# Side-chain swaps in a minibinder against an AraC-like ligand-binding domain

Target, an AraC-like ligand binding domain-containing protein from Bacteroidota: MVRQKSTIPYYTDINTFLASIPSPGRTINPLFYCLRLKKLERPAEIYKPPFKRSFYFFALFVNSGNAQINYGDKTVTNPEAYLVFHSPDLVYSFSHDETLEGYVIYFKSECFSFFKPDLHEEFPFFNRLYTNLFKLDQASFQTLAPHFEDVVASYERSGAESHMEARARLLALFYYMKVFAAERKKITRFATPQCRLPWN

Starting minibinder, 78 residues: MTLREKIEETALEGVKAVKGRPKPILAFEVPDEDGEKEYLVNAHVRYDPEDEDPTIDSIEILSATLIDAETLEVVEEL

Computed backbone of the complex, before any changes:
């Protein structure tokens, strides 16, 4: 008897996760990948069942359409534009349609081995006690988008396997997130605290 | 049971989870016979969302990637 329903997939490799969703891109850097998410060329609805990752997911989205993001007993529906700071081991599922676009950054903590401060203490928006999804208005998306573009563009122009420029720009972007949140008190509100879940 | 039959069975479970979405792209895993490898499958599935006990009308496999279940390394892309 196969017990697939009681087992939550746990992705520890970025390219393996990318293969588990309709994403054609792959990274040669096992610690780091980023991309522009473009509208799909044909109408579709994408659904990813519950899963977790051992690495971080940092994303800025717009035109969410029929998107749903499920965090156990809580669901975010059609946030329109939103910002996500998912830490390792968060369990969730999602769906969206062809209209979702934006920027996606995957990274492992080793990307910042050169950074002496504790990542979670310095950047509390990766706090593992919360889902860290923040709804945005259109103006906030437009303000943030150039900063995400800078990271992705630096990733694409790097010929080095380490992608050091992009990693440095990502760290700078984390510090900008702190300034951005302080200037716009409304968006520092976390979406919901993550309750303890009996995930076995 | 053939790989195709396992994919169709797993896709049906995914269809039941999405309720009311008529043309989903589903992402799921299908273990091989002994569980040492897994297929990572993305499939475009059509079904009647008004049916309380749905069946799959058609399935288009968009990608299938074989991985080693322990190392998580890609073995083959189908």
């Amino acid at each position: 008897m196969v017990r697939q329903k009681s087992t939550i997939p746990y992705y520890t490799d970025i390219n393996t996760f990318l293969a588990s969703i309709p994403s054609p891109g792959r990274t040669i850097n096992p610690l780091f990948y980023c991309l522009r998410l473009k509208k799909l060329e044909r109408p579709a609805e994408i659904y990813k069942p519950p899963f977790k990752r051992s690495f971080y997911f940092f994303a800025l989205f717009v035109n969410s359409g029929n998107a749903q993001i499920n965090y156990g007993d809580k669901t975010v529906t059609n946030p329109e534009a939103y910002l996500v700071f998912h830490s390792p081991d968060l369990v969730y599922s999602f769906s969206h349609d062809e209209t979702l676009e934006g920027y996606v950054i995957y990274f492992k903590s080793e990307c910042f081995s050169f950074f002496k401060p504790d990542l979670h203490e310095e950047f509390p928006f990766f706090n593992r006690l919360y889902t860290n999804l923040f709804k945005l208005d259109q103006a906030s998306f437009q303000t943030l988008a150039p900063h995400f573009e800078d990271v992705v563009a630096s990733y694409e122009r790097s010929g080095a396997e380490s992608h050091m420029e992009a990693r440095a720009r990502l760290l700078a972007l984390f510090y900008y997130m702190k300034v951005f949140a302080a200037e716009r008190k409304k968006i520092t509100r976390f979406a919901t605290p993550q309750c303890r879940l009996p995930w076995n | 049971m053939t790989l195709r039959e396992k994919i169709e069975e797993t896709a049906l479970e995914g269809v039941k989870a999405v309720k009311g979405r008529p043309k989903p792209i589903l992402a799921f895993e299908v273990p091989d016979e002994d569980g040492e490898k897994e297929y990572l499958v993305n499939a475009h599935v059509r079904y009647d969302p008004e049916d309380e006990d749905p069946t799959i009308d058609s399935i288009e496999i968009l990608s299938a990637t074989l991985i080693d279940a322990e190392t998580l390394e890609v073995v083959e892309e189908l």

The target site comprised a strand running from Glu45 to Lys48, helical residues Asn15, Thr16, Ala19 and Ser20, and the adjoining loop at Ile21 and Pro22. Asp97, Glu98 and several residues near the N-terminus also contributed. All structures and outcomes described here were computed, and none was measured.

Each mutant was compared with the working design, the best binder up to that point. Initially this was the starting sequence, which had no reliably modelled position on the target.

## Ala27Leu/Pro31Tyr/Asn42His

These swaps altered two residues in the binder's first strand and one in its second, none with assignable contacts. Predicted affinity fell. The mutant also lacked a dependable placement, so contacts could not explain the result.

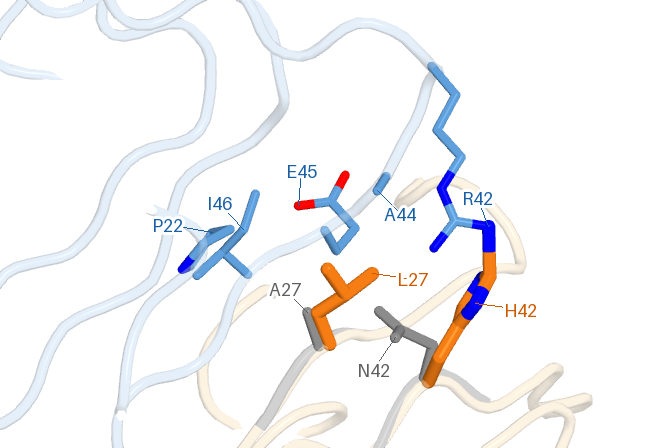
Ala27Leu and Asn42His near target Pro22, Glu45 and Ile46, with the old binder laid onto the new pose (old side chains gray, new ones orange, target residues blue). These views use one predicted model apiece and draw its polar contacts as dashes; the description keeps to bonds found in a majority of the models.

## Asn42His

The second-strand asparagine, with no defined partner, was changed to histidine alone. This mutant scored below the working design, and its position on the target remained uncertain.

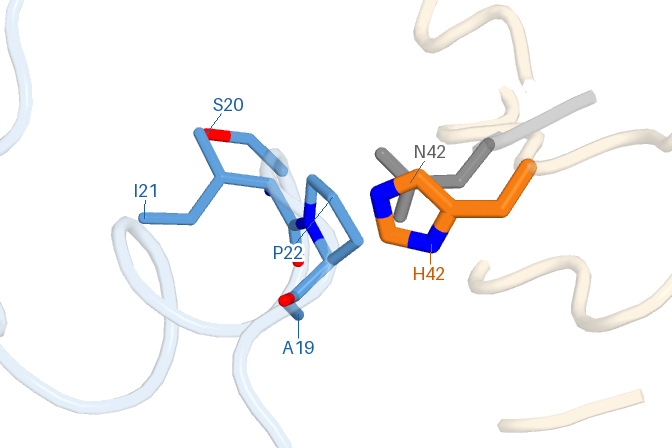
Asn42His beside target Ala19, Ser20, Ile21 and Pro22.

## Leu72Thr

A binder loop leucine without established contacts became the smaller, polar threonine. Predicted binding was essentially unchanged, and no clear binding mode emerged.

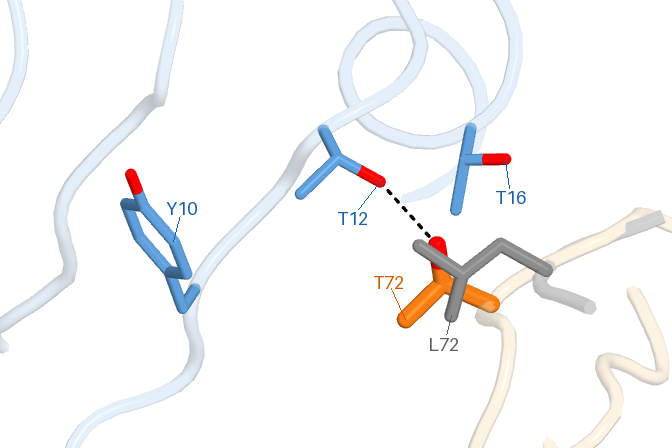
Leu72Thr with target Tyr10, Thr12 and Thr16.

## Glu29Val

Valine removed a negative charge from the binder's first strand, where Glu29 had no known partner. Predicted binding was reduced. With neither complex reliably modelled, the cause was unclear.

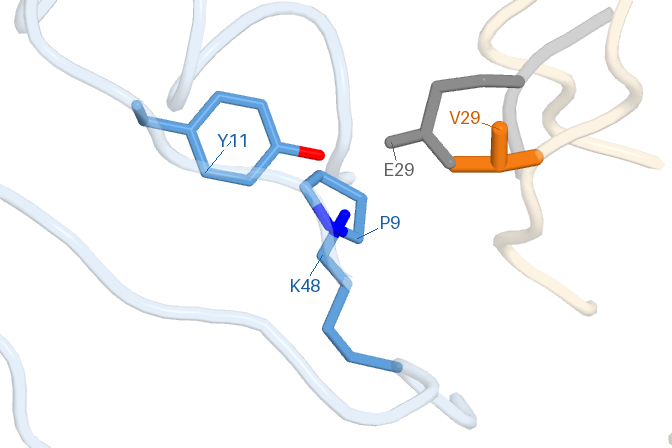
Glu29Val with target Pro9, Tyr11 and Lys48.

## Ala17Val/Arg21Lys/Glu29Asn

This mutant changed the binder's first helix, the following loop and the first strand, again at residues without defined contacts. It scored below the working design. Its placement stayed unresolved, and no single swap could be blamed.

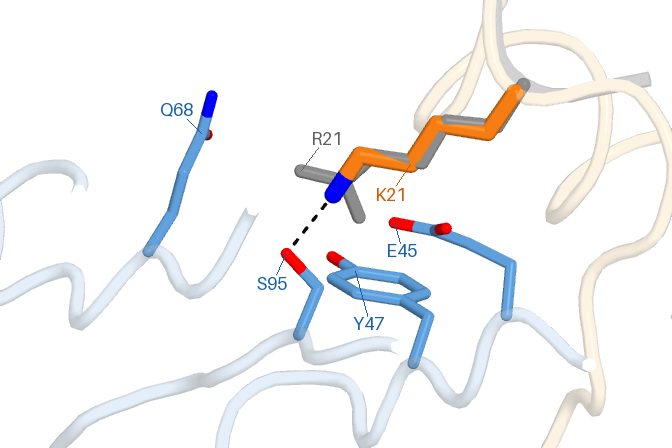
Arg21Lys with target Glu45, Tyr47, Gln68 and Ser95.

## Pro31Ser

Serine replaced a first-strand proline that had no assigned partner. Predicted affinity held about level. Although serine can donate a backbone hydrogen bond where proline cannot, the binder still found no settled position.

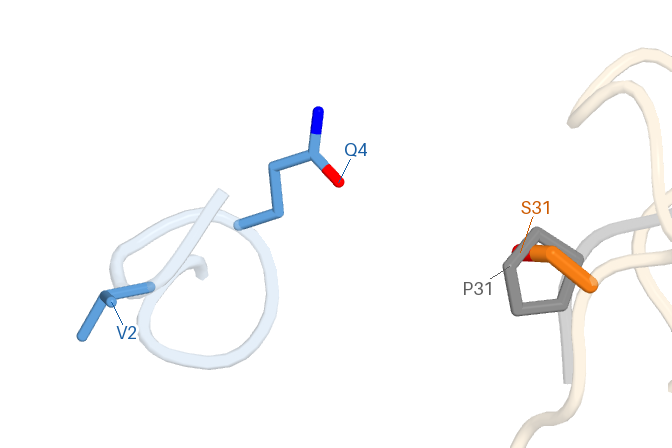
Pro31Ser near target Val2 and Gln4.

## Ala17Val/Pro31Tyr/Tyr47Arg

Larger side chains entered the binder's first helix and first strand, and its loop residue Tyr47 became arginine. None of the old residues had reliable contacts. Predicted affinity rose sharply, and this mutant became the working design.

A defined complex now appeared, with the binder's first strand hydrogen-bonded to the backbone of the target strand. Binder Val17 rested against target Tyr47, binder Arg47 only grazed target Glu45, and binder Tyr31 had no persistent partner. Valine may have supplied a useful hydrophobic contact, but the swaps were not separated, and both Val17 and Tyr31 had appeared in lower-scoring combinations.

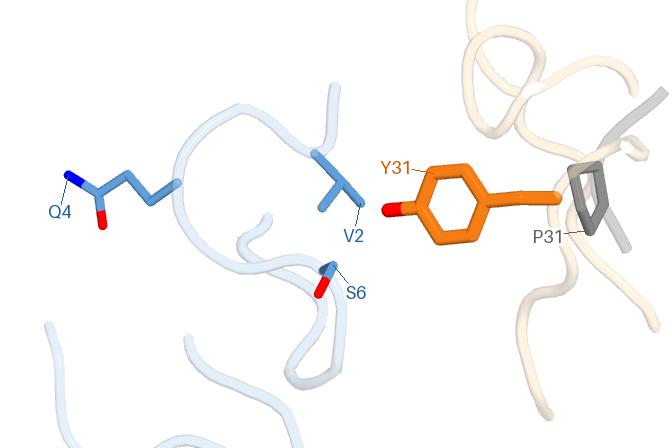
Pro31Tyr near target Val2, Gln4 and Ser6.

## Ala27Ser/Asn42Glu/Arg47Tyr

Two strand positions were swapped, and binder Arg47, which brushed target Glu45, reverted to tyrosine. Binder Ala27 had touched target Ile21 and paired with the backbone of target Tyr47. Binder Asn42 had hydrogen-bonded to the backbone of target Ser20 and lain against Ile21 and Pro22. The modelled interface deteriorated greatly.

The binder shifted. Its Ser27 made backbone bonds to target Glu45 and Tyr47, its Glu42 formed a salt bridge with target Arg42, and its restored tyrosine made no lasting contact. Neither strand position still packed against target Ile21, and binder Val18, Arg21 and Ile25 each lost a contact with the target strand. The new polar interactions apparently could not compensate, though the responsible swap was not isolated.

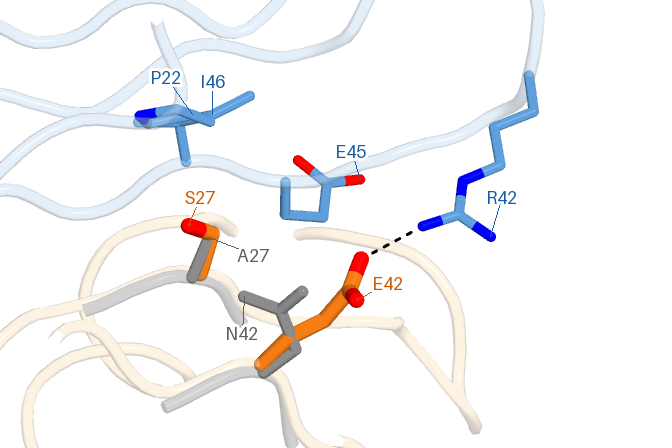
Ala27Ser and Asn42Glu near target Pro22, Arg42, Glu45 and Ile46, with the old binder laid onto the new pose.

## Val18Ile

Binder Val18, in the loop after the first helix, lay against target Glu45 and Tyr47. Lengthening it to isoleucine reduced predicted binding. Ile18 kept only the tyrosine contact and, despite small gains elsewhere, binder Arg21 lost its salt bridge to target Asp97. The extra carbon may have displaced a closely fitted loop.

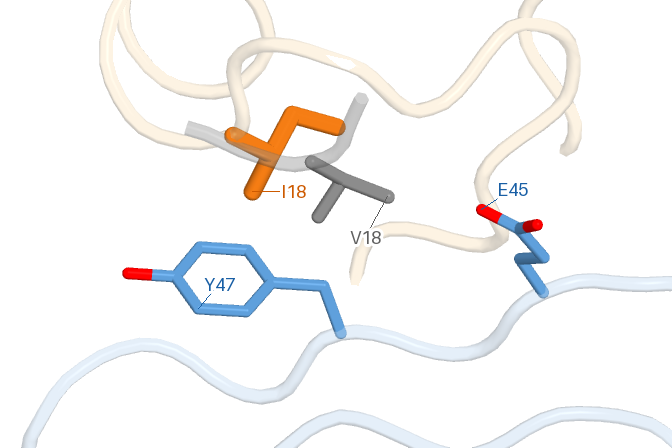
Val18Ile against target Glu45 and Tyr47.

## Val41Ile

The same extension was made at Val41, a second-strand binder residue with no consistent target contact. Predicted affinity fell steeply. Ile41 made no such contact either, but the binder moved, gaining backbone bonds from its Asn42 to target Ala19 and Ile21 while losing the bond between its Arg21 and target Glu45 and its Phe28 contact with target Pro49. The effect was probably indirect, perhaps through altered packing within the binder.

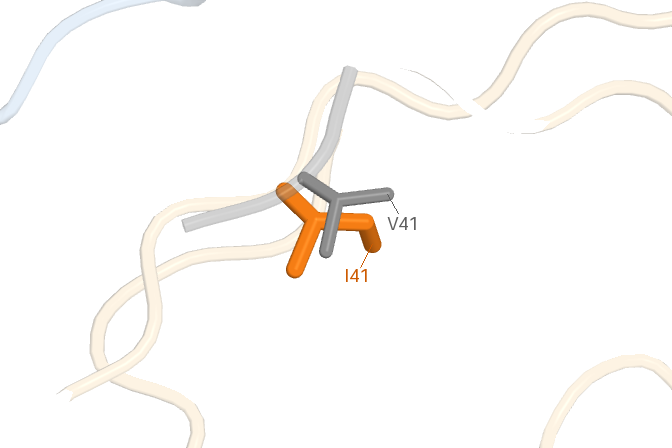
Val41Ile, with no target residue close enough to be drawn.

## Arg21Lys

Lysine replaced the binder's loop arginine, which had formed salt bridges with target Asp97 and Glu98 and engaged Glu45 through packing and a backbone hydrogen bond. The mutant scored far below the working design and could no longer be placed reliably. Positive charge alone seemed insufficient, since arginine's longer reach and broad guanidinium group are better suited to spanning two carboxylates.

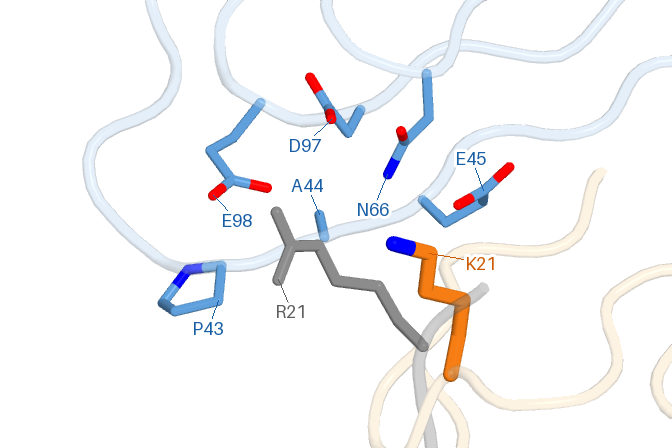
Arg21Lys with target Glu45, Asn66, Asp97 and Glu98.

## Asn42Tyr

Tyrosine took the place of binder Asn42, which had bonded to the backbone of target Ser20 and touched Ile21 and Pro22. Predicted binding was severely reduced, and the defined complex disappeared. The long phenolic side chain was probably too large to sit so near the target backbone.

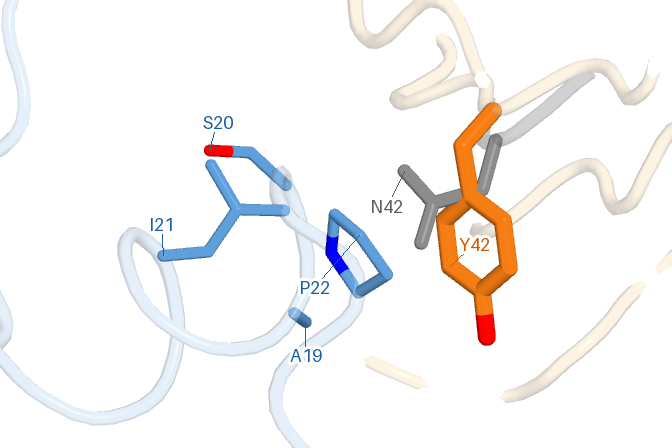
Asn42Tyr beside target Ala19, Ser20, Ile21 and Pro22.

## Ala27Leu

Binder Ala27, which touched target Ile21 and paired with the Tyr47 backbone, was enlarged to leucine. The modelled interface improved greatly, and the swap was carried forward.

Leu27 preserved the backbone pairing and packed against target Ile21, Pro22, Ile46, Tyr47 and Lys48, while binder Asn42 largely withdrew from Pro22. Leucine appeared to fill a hydrophobic space between the target's loop and strand that alanine had left open. The same swap had been part of the lower-scoring first mutant, suggesting that its value depended on the surrounding sequence.

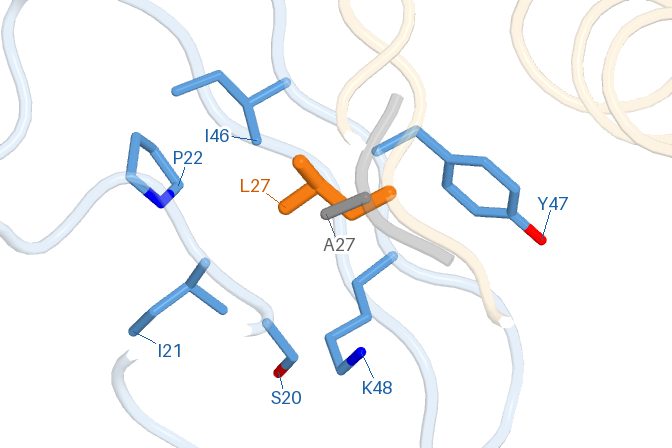
Ala27Leu among target Ile21, Pro22, Ile46, Tyr47 and Lys48.

## Leu40Phe

Binder Leu40 on the second strand, which rested on target Ala19 and Ser20, became phenylalanine. Predicted affinity fell. The ring kept both partners and also reached target Tyr11 and Thr16, so the contacts did not explain the decline. A rigid aromatic group may have fitted the helix surface less comfortably.

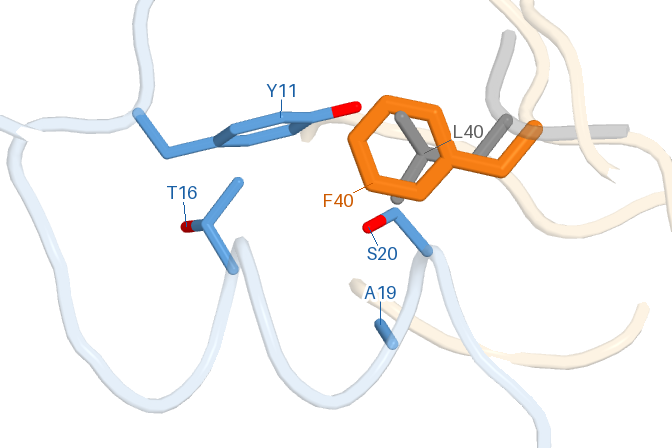
Leu40Phe against target Tyr11, Thr16, Ala19 and Ser20.

## Leu72Trp

Tryptophan replaced binder Leu72, a loop residue that now lay against target Asn15 and Thr16. This mutant scored far below the working design, with no dependable binding mode. The indole was plausibly too bulky for this helix surface. The earlier neutral result with threonine offered little guidance, as it came before any defined interface existed.

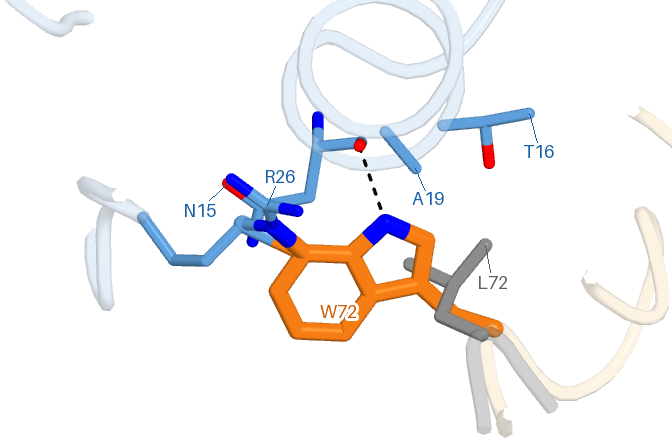
Leu72Trp near target Asn15, Thr16, Ala19 and Arg26.

## Asn42His with Leu27 present

Histidine was introduced again at binder position 42, where asparagine now made only a glancing contact with target Pro22. Predicted binding was improved, and the mutant became the working design.

His42 hydrogen-bonded to the backbone of target Ala19 and packed against Ser20 and Ile21. Its compact polar ring could apparently reach the end of the helix without tyrosine's bulk. The same swap had scored lower in the starting design, so the benefit probably required a binder already seated at this site.

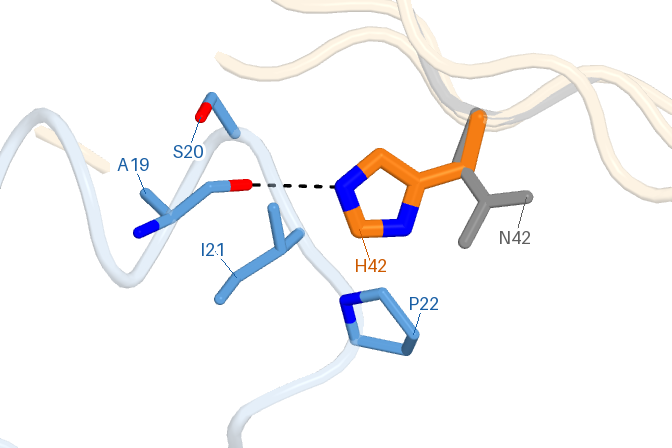
Asn42His beside target Ala19, Ser20, Ile21 and Pro22.

## Val18Gln/Gly20Ile/Tyr31Phe

These swaps changed binder Val18, which touched target Glu45 and Tyr47, Gly20, which made a backbone bond to Glu45, and Tyr31, which by now lay against target Arg3 and Gln4. Predicted binding was reduced.

Gln18 retained only target Tyr47, and neither Ile20 nor Phe31 held a stable contact, although binder Glu29 gained packing against target Tyr11. The loop may have needed glycine's flexibility to approach Glu45, but the individual effects could not be distinguished.

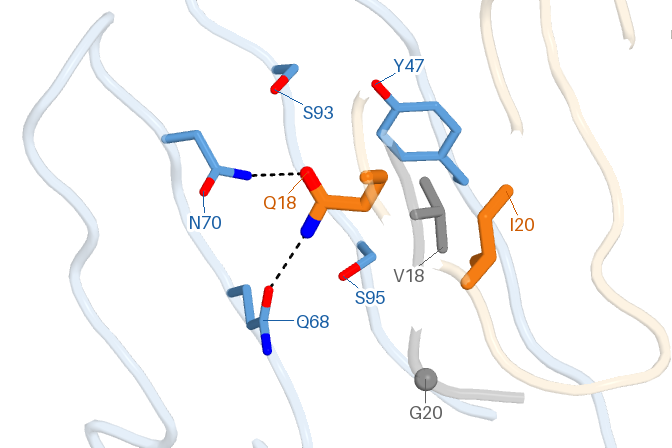
Val18Gln and Gly20Ile near target Tyr47, Gln68, Asn70, Ser93 and Ser95, with the old binder laid onto the new pose.

## What the target favors

The best design carried Ala17Val/Ala27Leu/Pro31Tyr/Asn42His/Tyr47Arg. It scored far above the starting design and had a confidently predicted interface.

Final sequence: MTLREKIEETALEGVKVVKGRPKPILLFEVYDEDGEKEYLVHAHVRRDPEDEDPTIDSIEILSATLIDAETLEVVEEL

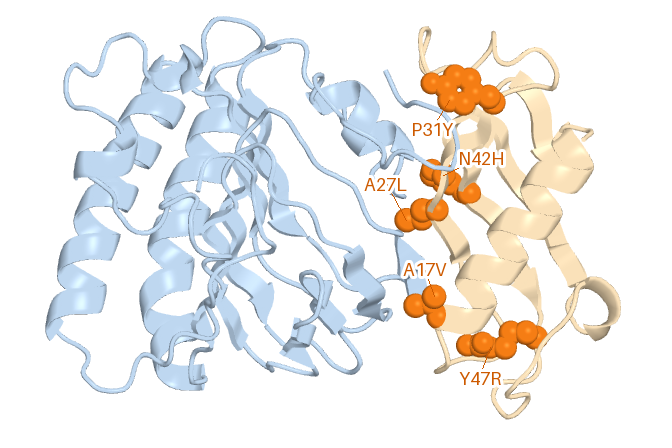
The final complex, with the target pale blue, the binder pale orange and the side chains that differ from the start shown as orange spheres.

The predictions favored a binder strand paired with the target backbone at Glu45 and Tyr47, through binder Ile25 and Leu27, with leucine at 27 filling the space beside target Ile21, Pro22 and Ile46. Binder Val17, Val18 and Leu26 covered target Tyr47, while Gly20 and Arg21 held Glu45. Position 21 called for arginine to bridge target Asp97 and Glu98.

Along the target helix, the models preferred a compact hydrogen-bonding side chain at binder position 42, best supplied by histidine, and retained leucines at 40 and 72. Binder Glu29 formed a salt bridge with target Lys48 and a hydrogen bond with Tyr11, and binder Tyr31 covered target Arg3 and Gln4, though neither was tested alone in the defined complex.

The predictions argued against phenylalanine at binder position 40, tyrosine at 42, tryptophan at 72 and lysine at 21. They also disfavored enlarging Val18 or Val41, even by a single carbon.